# Fitting a two-helix minibinder to a Mesorhizobium phasin

A largely helical protein surface with both oily and charged side chains poses a double problem. A binder must cover the hydrophobic patches closely, yet leave nearby charges with either a partner or access to water. The target here, a phasin domain-containing protein from Mesorhizobium, offers such a surface to a 76-residue minibinder. All structures and binding changes below are predictions of a computational model, not experimental observations.

Target sequence: MSSDAETTQKAFESTVETAKTTGNEILLRTIAARQANAEAGFTHLEALIAVKSPSEFFELQTAFLHKQIEKSADQAKALQELMLKATEDVSKPIKDAFETVLRLRKAA

Starting binder: NEAEIPKELDEYDDIMAIKIMQDIIEIAKILLKDPKDREKDAKKLRERIKKLRERRRKFYKEIRELAKEIEKEDNN

The predicted pose of the binder on its target:
Amino acid sequence: MSSDAETTQKAFESTVETAKTTGNEILLRTIAARQANAEAGFTHLEALIAVKSPSEFFELQTAFLHKQIEKSADQAKALQELMLKATEDVSKPIKDAFETVLRLRKAA
Amino acid sequence: NEAEIPKELDEYDDIMAIKIMQDIIEIAKILLKDPKDREKDAKKLRERIKKLRERRRKFYKEIRELAKEIEKEDNN
């Protein structure tokens, strides 16, 4: 049993409860916005996996981050923090890999 | 966030965002491999991304349909 299944079940139950108490129009707009953000993320992943070089990867990732910052302040702030961490996590492995290759070439 | 948005939906979105970030890292690692070696890993990662995207689309479709059904019941 994965934690994904528990999270999914809780999200379904919580959505039902919210729909009964909060009004469906606001909830439906929120769901649509969340889905649109997810689709933009997956479209970005598809573009990233097609790049041919680390510089293309960095350019695409930076452009995506800038686009996310342009969104609304509250949503953009939360997403900005997440995307900044992802960019740092991606940049560090690339830098470490380049340094390792350079070290191995020098030692060879 | 707000009382109007279920916390469990935020948690679901956070977990999925983490999986996307992990895939971004995987793409970076694959990009640094020789083209011959990276093709197999890229194909495997594309399949994983496709499955994650489909699962997330299904999730949002199902909760949207459920919210619409509740709205129709209230109007009837």

The target's hydrophobic residues at the site include L27, L28, I31, F42, L45, L48, I49 and F57, with the charged R34, E39 and E46 among them. Every substitution is in the binder, and each design is made from and compared with the running best, initially the starting binder.

## Design 1: P6→T/D10→E/R53→T

P6 rests on the target's S14, T15 and T18, and D10 forms a salt bridge with target R34. R53 pairs with the target's E39 and E46, hydrogen-bonds to T43 and lies against F42.

Predicted binding is much weaker. The binder shifts, E10 only grazes R34, and T53 keeps just the F42 contact. The lost salt bridges are a plausible cause, though the three substitutions cannot be separated.

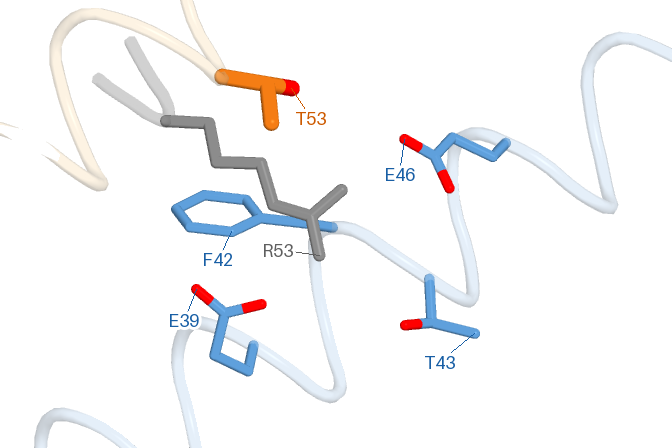
R53→T beside the target's E39, F42, T43 and E46, with the old side chain gray, the new one orange and target residues blue. These views use one predicted model apiece and draw its polar contacts as dashes; only those that persist from model to model count as bonds in the text.

## Design 2: D13→F/D23→E/R53→L/F59→Y

Besides R53, this changes D13, which pairs with target R34; D23, which touches target L45; and F59, which lies on the target's T8, A11 and F12.

Predicted binding is essentially unchanged. In a shifted pose, Y59 leaves the interface, but F13 covers the target's R34, Q35 and A38, and binder D14 pairs with R34. These gains may offset the salt bridges that L53 cannot make.

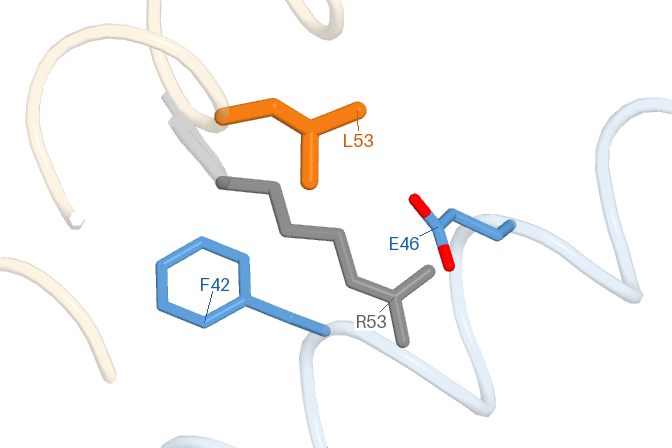
R53→L near the target's F42 and E46, with the old binder superimposed on the new pose.

## Design 3: I5→V/E8→N/I25→T/R53→M

I5 touches target T30, E8 hydrogen-bonds to target S14, I25 meets target V90, and R53 holds its two glutamate partners.

The set is predicted to destabilize the complex greatly. M53 lies along the target's F42, L45 and E46 without pairing any charge, N8 lacks the hydrogen bond, and T25 loses steady contact. Here the losses apparently go uncompensated.

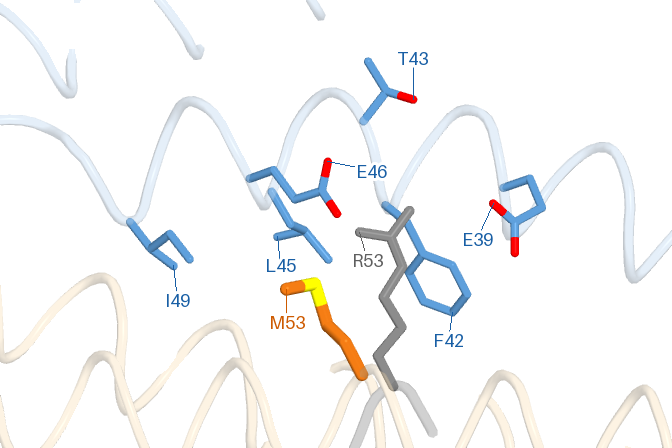
R53→M among the target's E39, F42, T43, L45, E46 and I49.

## Design 4: I24→A/I27→V/L52→K/R56→F

I24 and I27 both contact the target's L48 and F57, with I27 also reaching I49. L52 and R56 flank target F42.

The predicted effect is about neutral. A24 makes only glancing contacts, but V27 keeps all three partners, and K52 and F56 still meet F42. This part of the interface seems to tolerate some trimming.

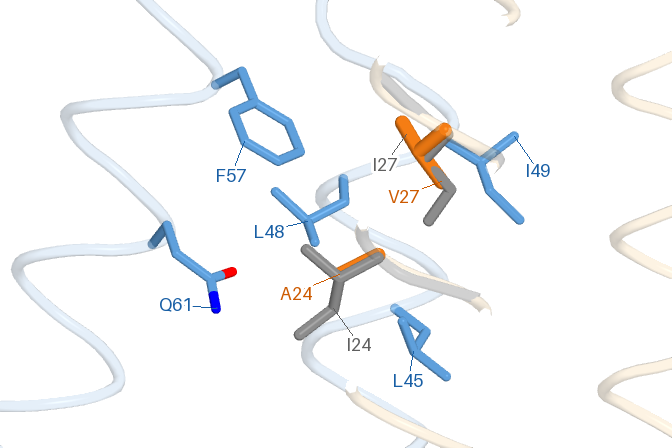
I27→V and I24→A by the target's L45, L48, I49, F57 and Q61, with the old binder overlaid on the new pose.

## Design 5: E11→D/M21→T/I70→Q

E11 brushes target T7, M21 touches target L82, and I70 sits on the target's V16 and A19.

The design is predicted to bind about as well. T21 and Q70 keep the old partners and add target L79 and K20, respectively, so little packing appears to be sacrificed.

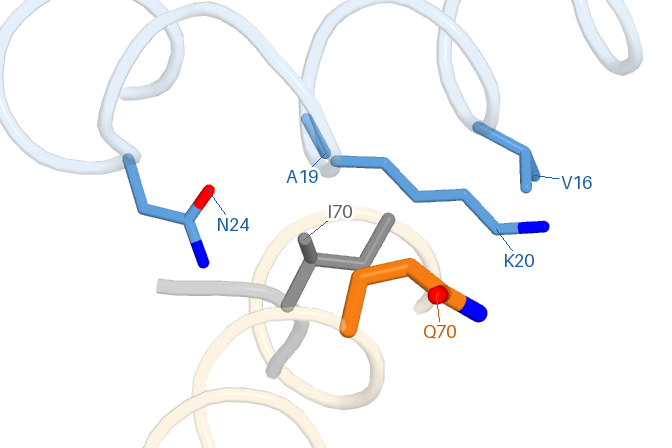
I70→Q near the target's V16, A19, K20 and N24.

## Design 6: D13→E/L31→F/L45→I

D13 pairs with target R34, L31 fits against the target's V51–S53 loop and F57, and binder L45 touches target I49.

Predicted binding is sharply reduced. F31 adds target P54 and I45 keeps its partner, but the binder moves and E13 scarcely reaches R34. Altered fit or the lost charge pair could contribute; the contacts do not settle it.

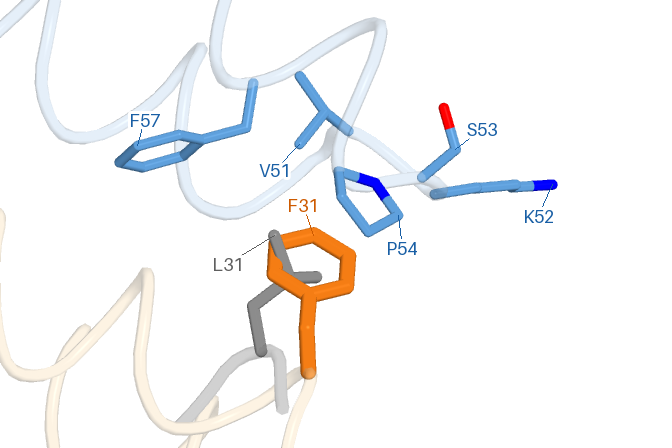
L31→F against the target's V51, K52, S53, P54 and F57.

## Design 7: P6→M/Y12→G/I20→E

P6 lies on the target's S14, T15 and T18, Y12 on its T8 and A11, and I20 on its F42 and L45.

This design is predicted to bind better and becomes the running best, carrying all three substitutions forward. G12 makes no steady contact and E20 keeps only target L45. The pose shifts, bringing M6 onto the target's L27 and T30, while binder I5, L9 and M16 gain target L27, I31 and F42, respectively. Hydrophobic packing thus replaces contacts with a more polar stretch. Design 1 shifted similarly, so the move alone is probably not enough; methionine may cover L27 better than threonine, which barely reached it.

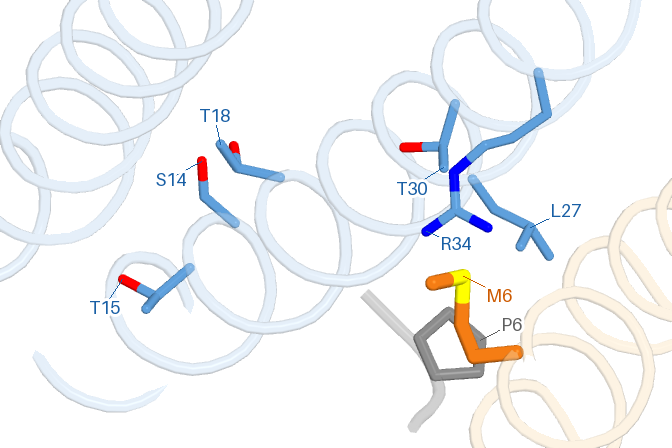
P6→M with the target's S14, T15, T18, L27, T30 and R34.

## Design 8: L45→Y/L52→Q/Y60→Q/A67→E

Binder L45, L52 and A67 touch the target's I49, F42 and L27, respectively. Y60 now lies across the target's R34, Q35 and A38 and hydrogen-bonds to the R34 backbone.

The predicted effect is strongly negative, and no reliable pose emerges. Losing the tyrosine ring or placing a charge beside L27 might be costly, but there are no contacts to inspect.

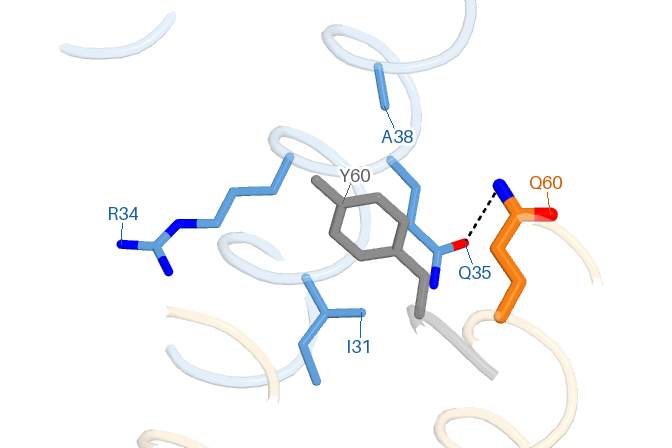
Y60→Q and the target's I31, R34, Q35 and A38.

## Design 9: M16→F/I24→L/R38→D/Y60→R

M16 touches target F42, I24 meets the target's L48, F57 and Q61, and R38 grazes target K52. Y60 sits over target R34.

Predicted binding is far weaker, with the binder's placement uncertain. Y60 is the only position shared with design 8, which makes it a suspect without isolating it.

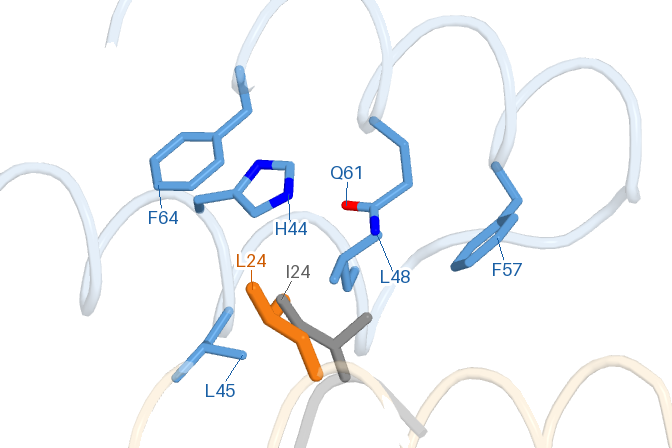
I24→L and the target's H44, L45, L48, F57, Q61 and F64.

## Design 10: I24→A/E71→I/D74→E

I24 occupies the patch around target L48, while E71 and D74 touch the target's N24 and K20, respectively.

Predicted binding hardly changes. A24 again makes only light contact, I71 adds target L28, and E74 hydrogen-bonds to the target's K20 and N24. Either these changes balance or each matters little.

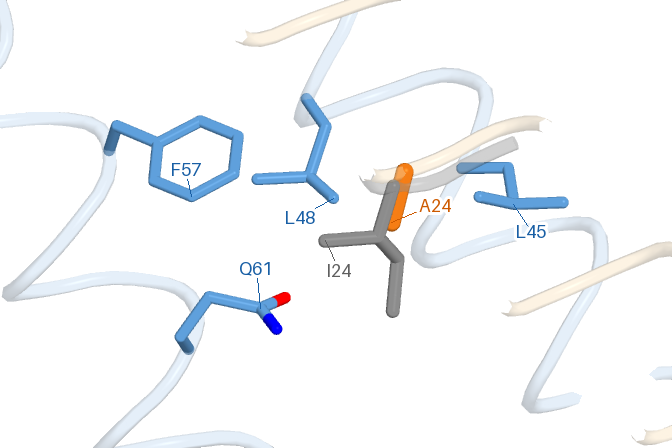
I24→A near the target's L45, L48, F57 and Q61.

## Design 11: R46→F/I49→Y/R64→L

R46 and binder I49 both contact target I49, and the latter also meets target L45. R64 hydrogen-bonds to target Q35.

These substitutions are predicted to destabilize the complex. Y49 spreads onto the target's F42 and E46, and L64 meets I31, but F46 barely engages. Binder M16, D23 and I24 all lose contacts, suggesting that extra bulk on the second helix pushes the first away.

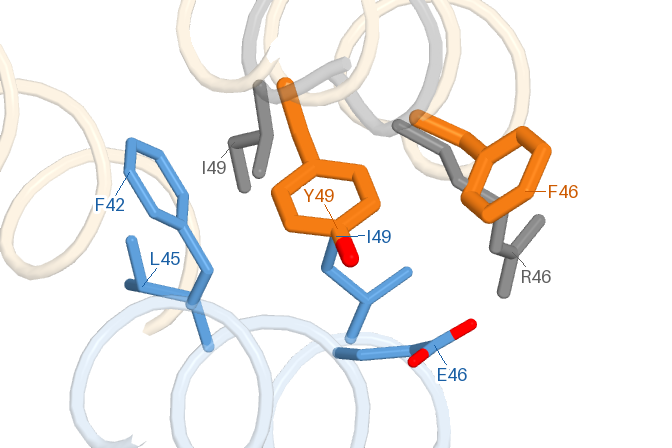
I49→Y and R46→F beside the target's F42, L45, E46 and I49.

## Design 12: L31→Y/R46→I/R53→Q

L31 lies against the target's V51–P54 stretch and F57, R46 against target I49, and R53 between target E39 and E46.

The design is predicted to bind worse. Y31 hydrogen-bonds to the target backbone but leaves S53, P54 and F57. Q53 hydrogen-bonds to E39 and forms no salt bridge. The new polar contacts probably do not repay the lost packing and charge pairs.

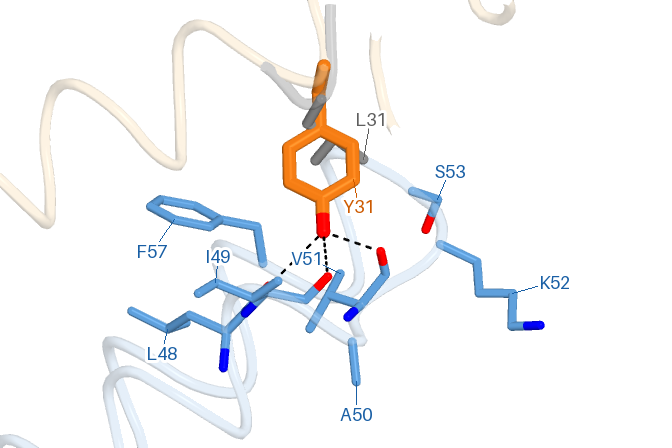
L31→Y with the target's L48 through S53 and F57.

## Design 13: I24→K/R46→E/Y60→F/D74→V

I24 contacts the target's L48, F57 and Q61, while R46, Y60 and D74 lie at target I49, R34 and K20, respectively.

Predicted binding falls steeply, and the model finds no convincing arrangement. Lysine in a hydrophobic patch is one possible liability, and glutamate near target E46 is another. The missing tyrosine hydroxyl therefore cannot be singled out.

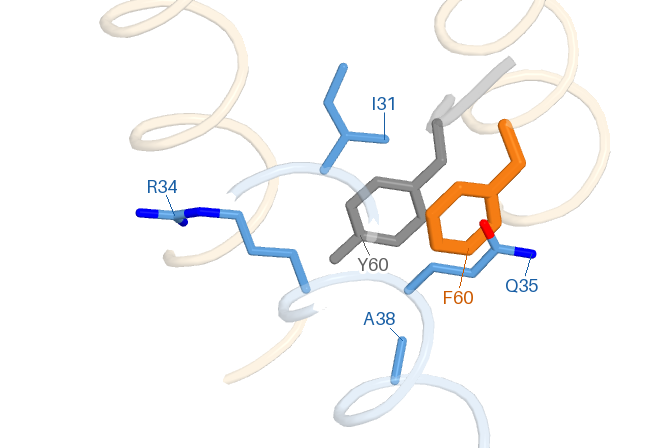
Y60→F and the target's I31, R34, Q35 and A38.

## Design 14: D10→T/D13→S/R38→E/Y60→R

D10 and D13 both form salt bridges with target R34, which Y60 also covers. R38 barely reaches target K52.

The predicted effect is large and negative. The binder shifts, T10 and S13 all but release R34, and R60 pairs with target E39 instead. Removing three partners of R34 at once likely costs more than one new salt bridge returns.

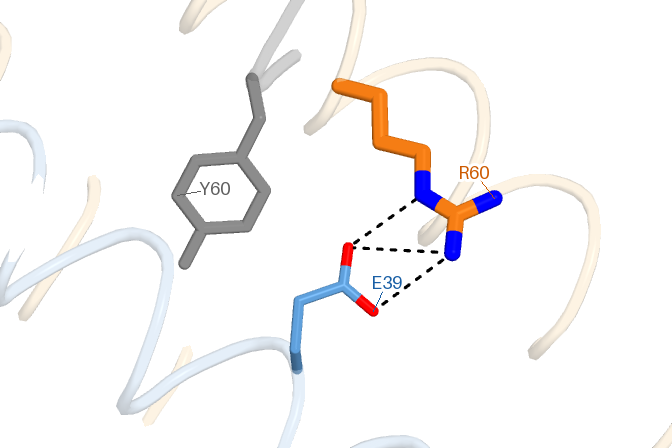
Y60→R with target E39, the old binder laid over the new pose.

## Design 15: L52→Q/R56→N/R64→Q

L52 and R56 touch target F42, and R64 hydrogen-bonds to target Q35.

Predicted binding stays about level. Q52 and N56 still contact F42, while Q64 only brushes target I31. The Q35 hydrogen bond appears dispensable, and L52→Q alone is unlikely to explain design 8.

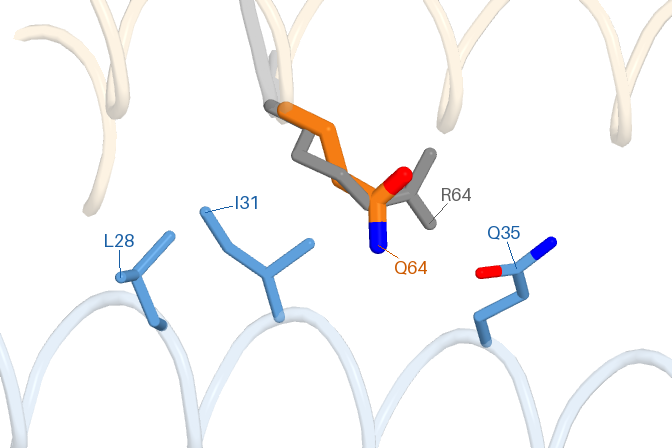
R64→Q near the target's L28, I31 and Q35.

## Design 16: D13→A/R56→F/I63→Q/R64→F

D13 pairs with target R34, R56 touches target F42, I63 rests on target I31, and R64 bonds to target Q35.

The set is predicted to stabilize the complex, and all four substitutions enter the running best. A13, F56 and Q63 stay against the same partners, while F64 reaches target L28. Y60 loses its hydrogen bond to R34, but binder L9 gains one and D10 keeps its salt bridge. Aromatic rings on hydrophobic patches may explain the gain, although R56→F was also part of the neutral design 4.

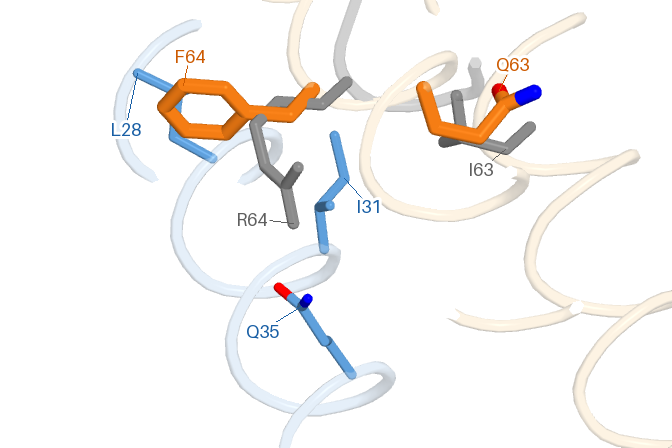
R64→F and I63→Q beside the target's L28, I31 and Q35.

## Design 17: L31→R/I49→K/R57→A/F64→L

L31 contacts the target's V51–P54 stretch and F57, and binder I49 meets target L45 and I49. R57 pairs with target E39, and F64 covers target L28.

Predicted binding is roughly the same, so the running best stands. R31 hydrogen-bonds to the target backbone at I49 and V51, and K49 still touches target L45, but A57 and L64 make little or no contact. The new bonds may compensate, though the contacts do not fully explain this tolerance.

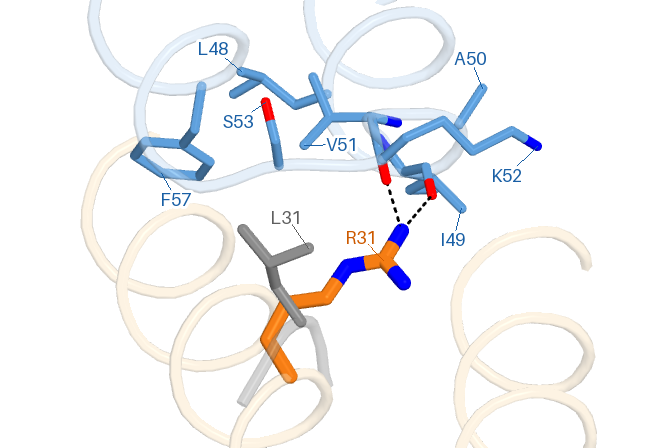
L31→R with the target's L48 through S53 and F57.

## What the predictions favor

The overall best is design 16, which carries P6→M/Y12→G/D13→A/I20→E/R56→F/I63→Q/R64→F. Its interface is modelled with confidence, and it is predicted to bind better than the starting binder.

Final binder: NEAEIMKELDEGADIMAIKEMQDIIEIAKILLKDPKDREKDAKKLRERIKKLRERFRKFYKEQFELAKEIEKEDNN

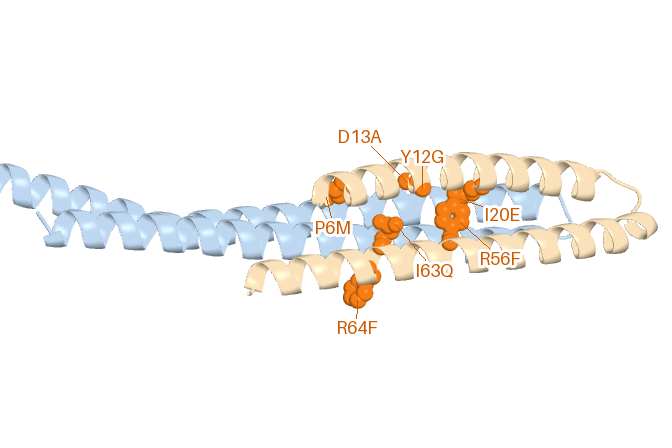
The final complex, with the target pale blue, the binder pale orange and side chains that differ from the start as orange spheres.

The predictions favor hydrophobic coverage along the target's helical face: binder I5, M6 and L9 over target L27, T30 and I31; F64 on L28; M16 and F56 around F42; and aliphatic residues at binder 24, 27, 45 and 49 against target L45, L48, I49 and F57. Smaller side chains are tolerated at 24 and 27, and polar ones at 52 and 56.

They also favor keeping D10 and Y60 at target R34, since every design replacing either has much weaker predicted binding. Arginine suits position 53, where it pairs with both target E39 and E46, and no design replacing it improves. The salt bridges from binder 13 and 57 appear more expendable.

The changes to avoid are stripping target R34 of its partners, placing aromatic bulk at binder 31, 45, 46 or 49, and putting a charge at 24. Each was tried only alongside other substitutions, so these cautions remain inferences from the predicted pattern.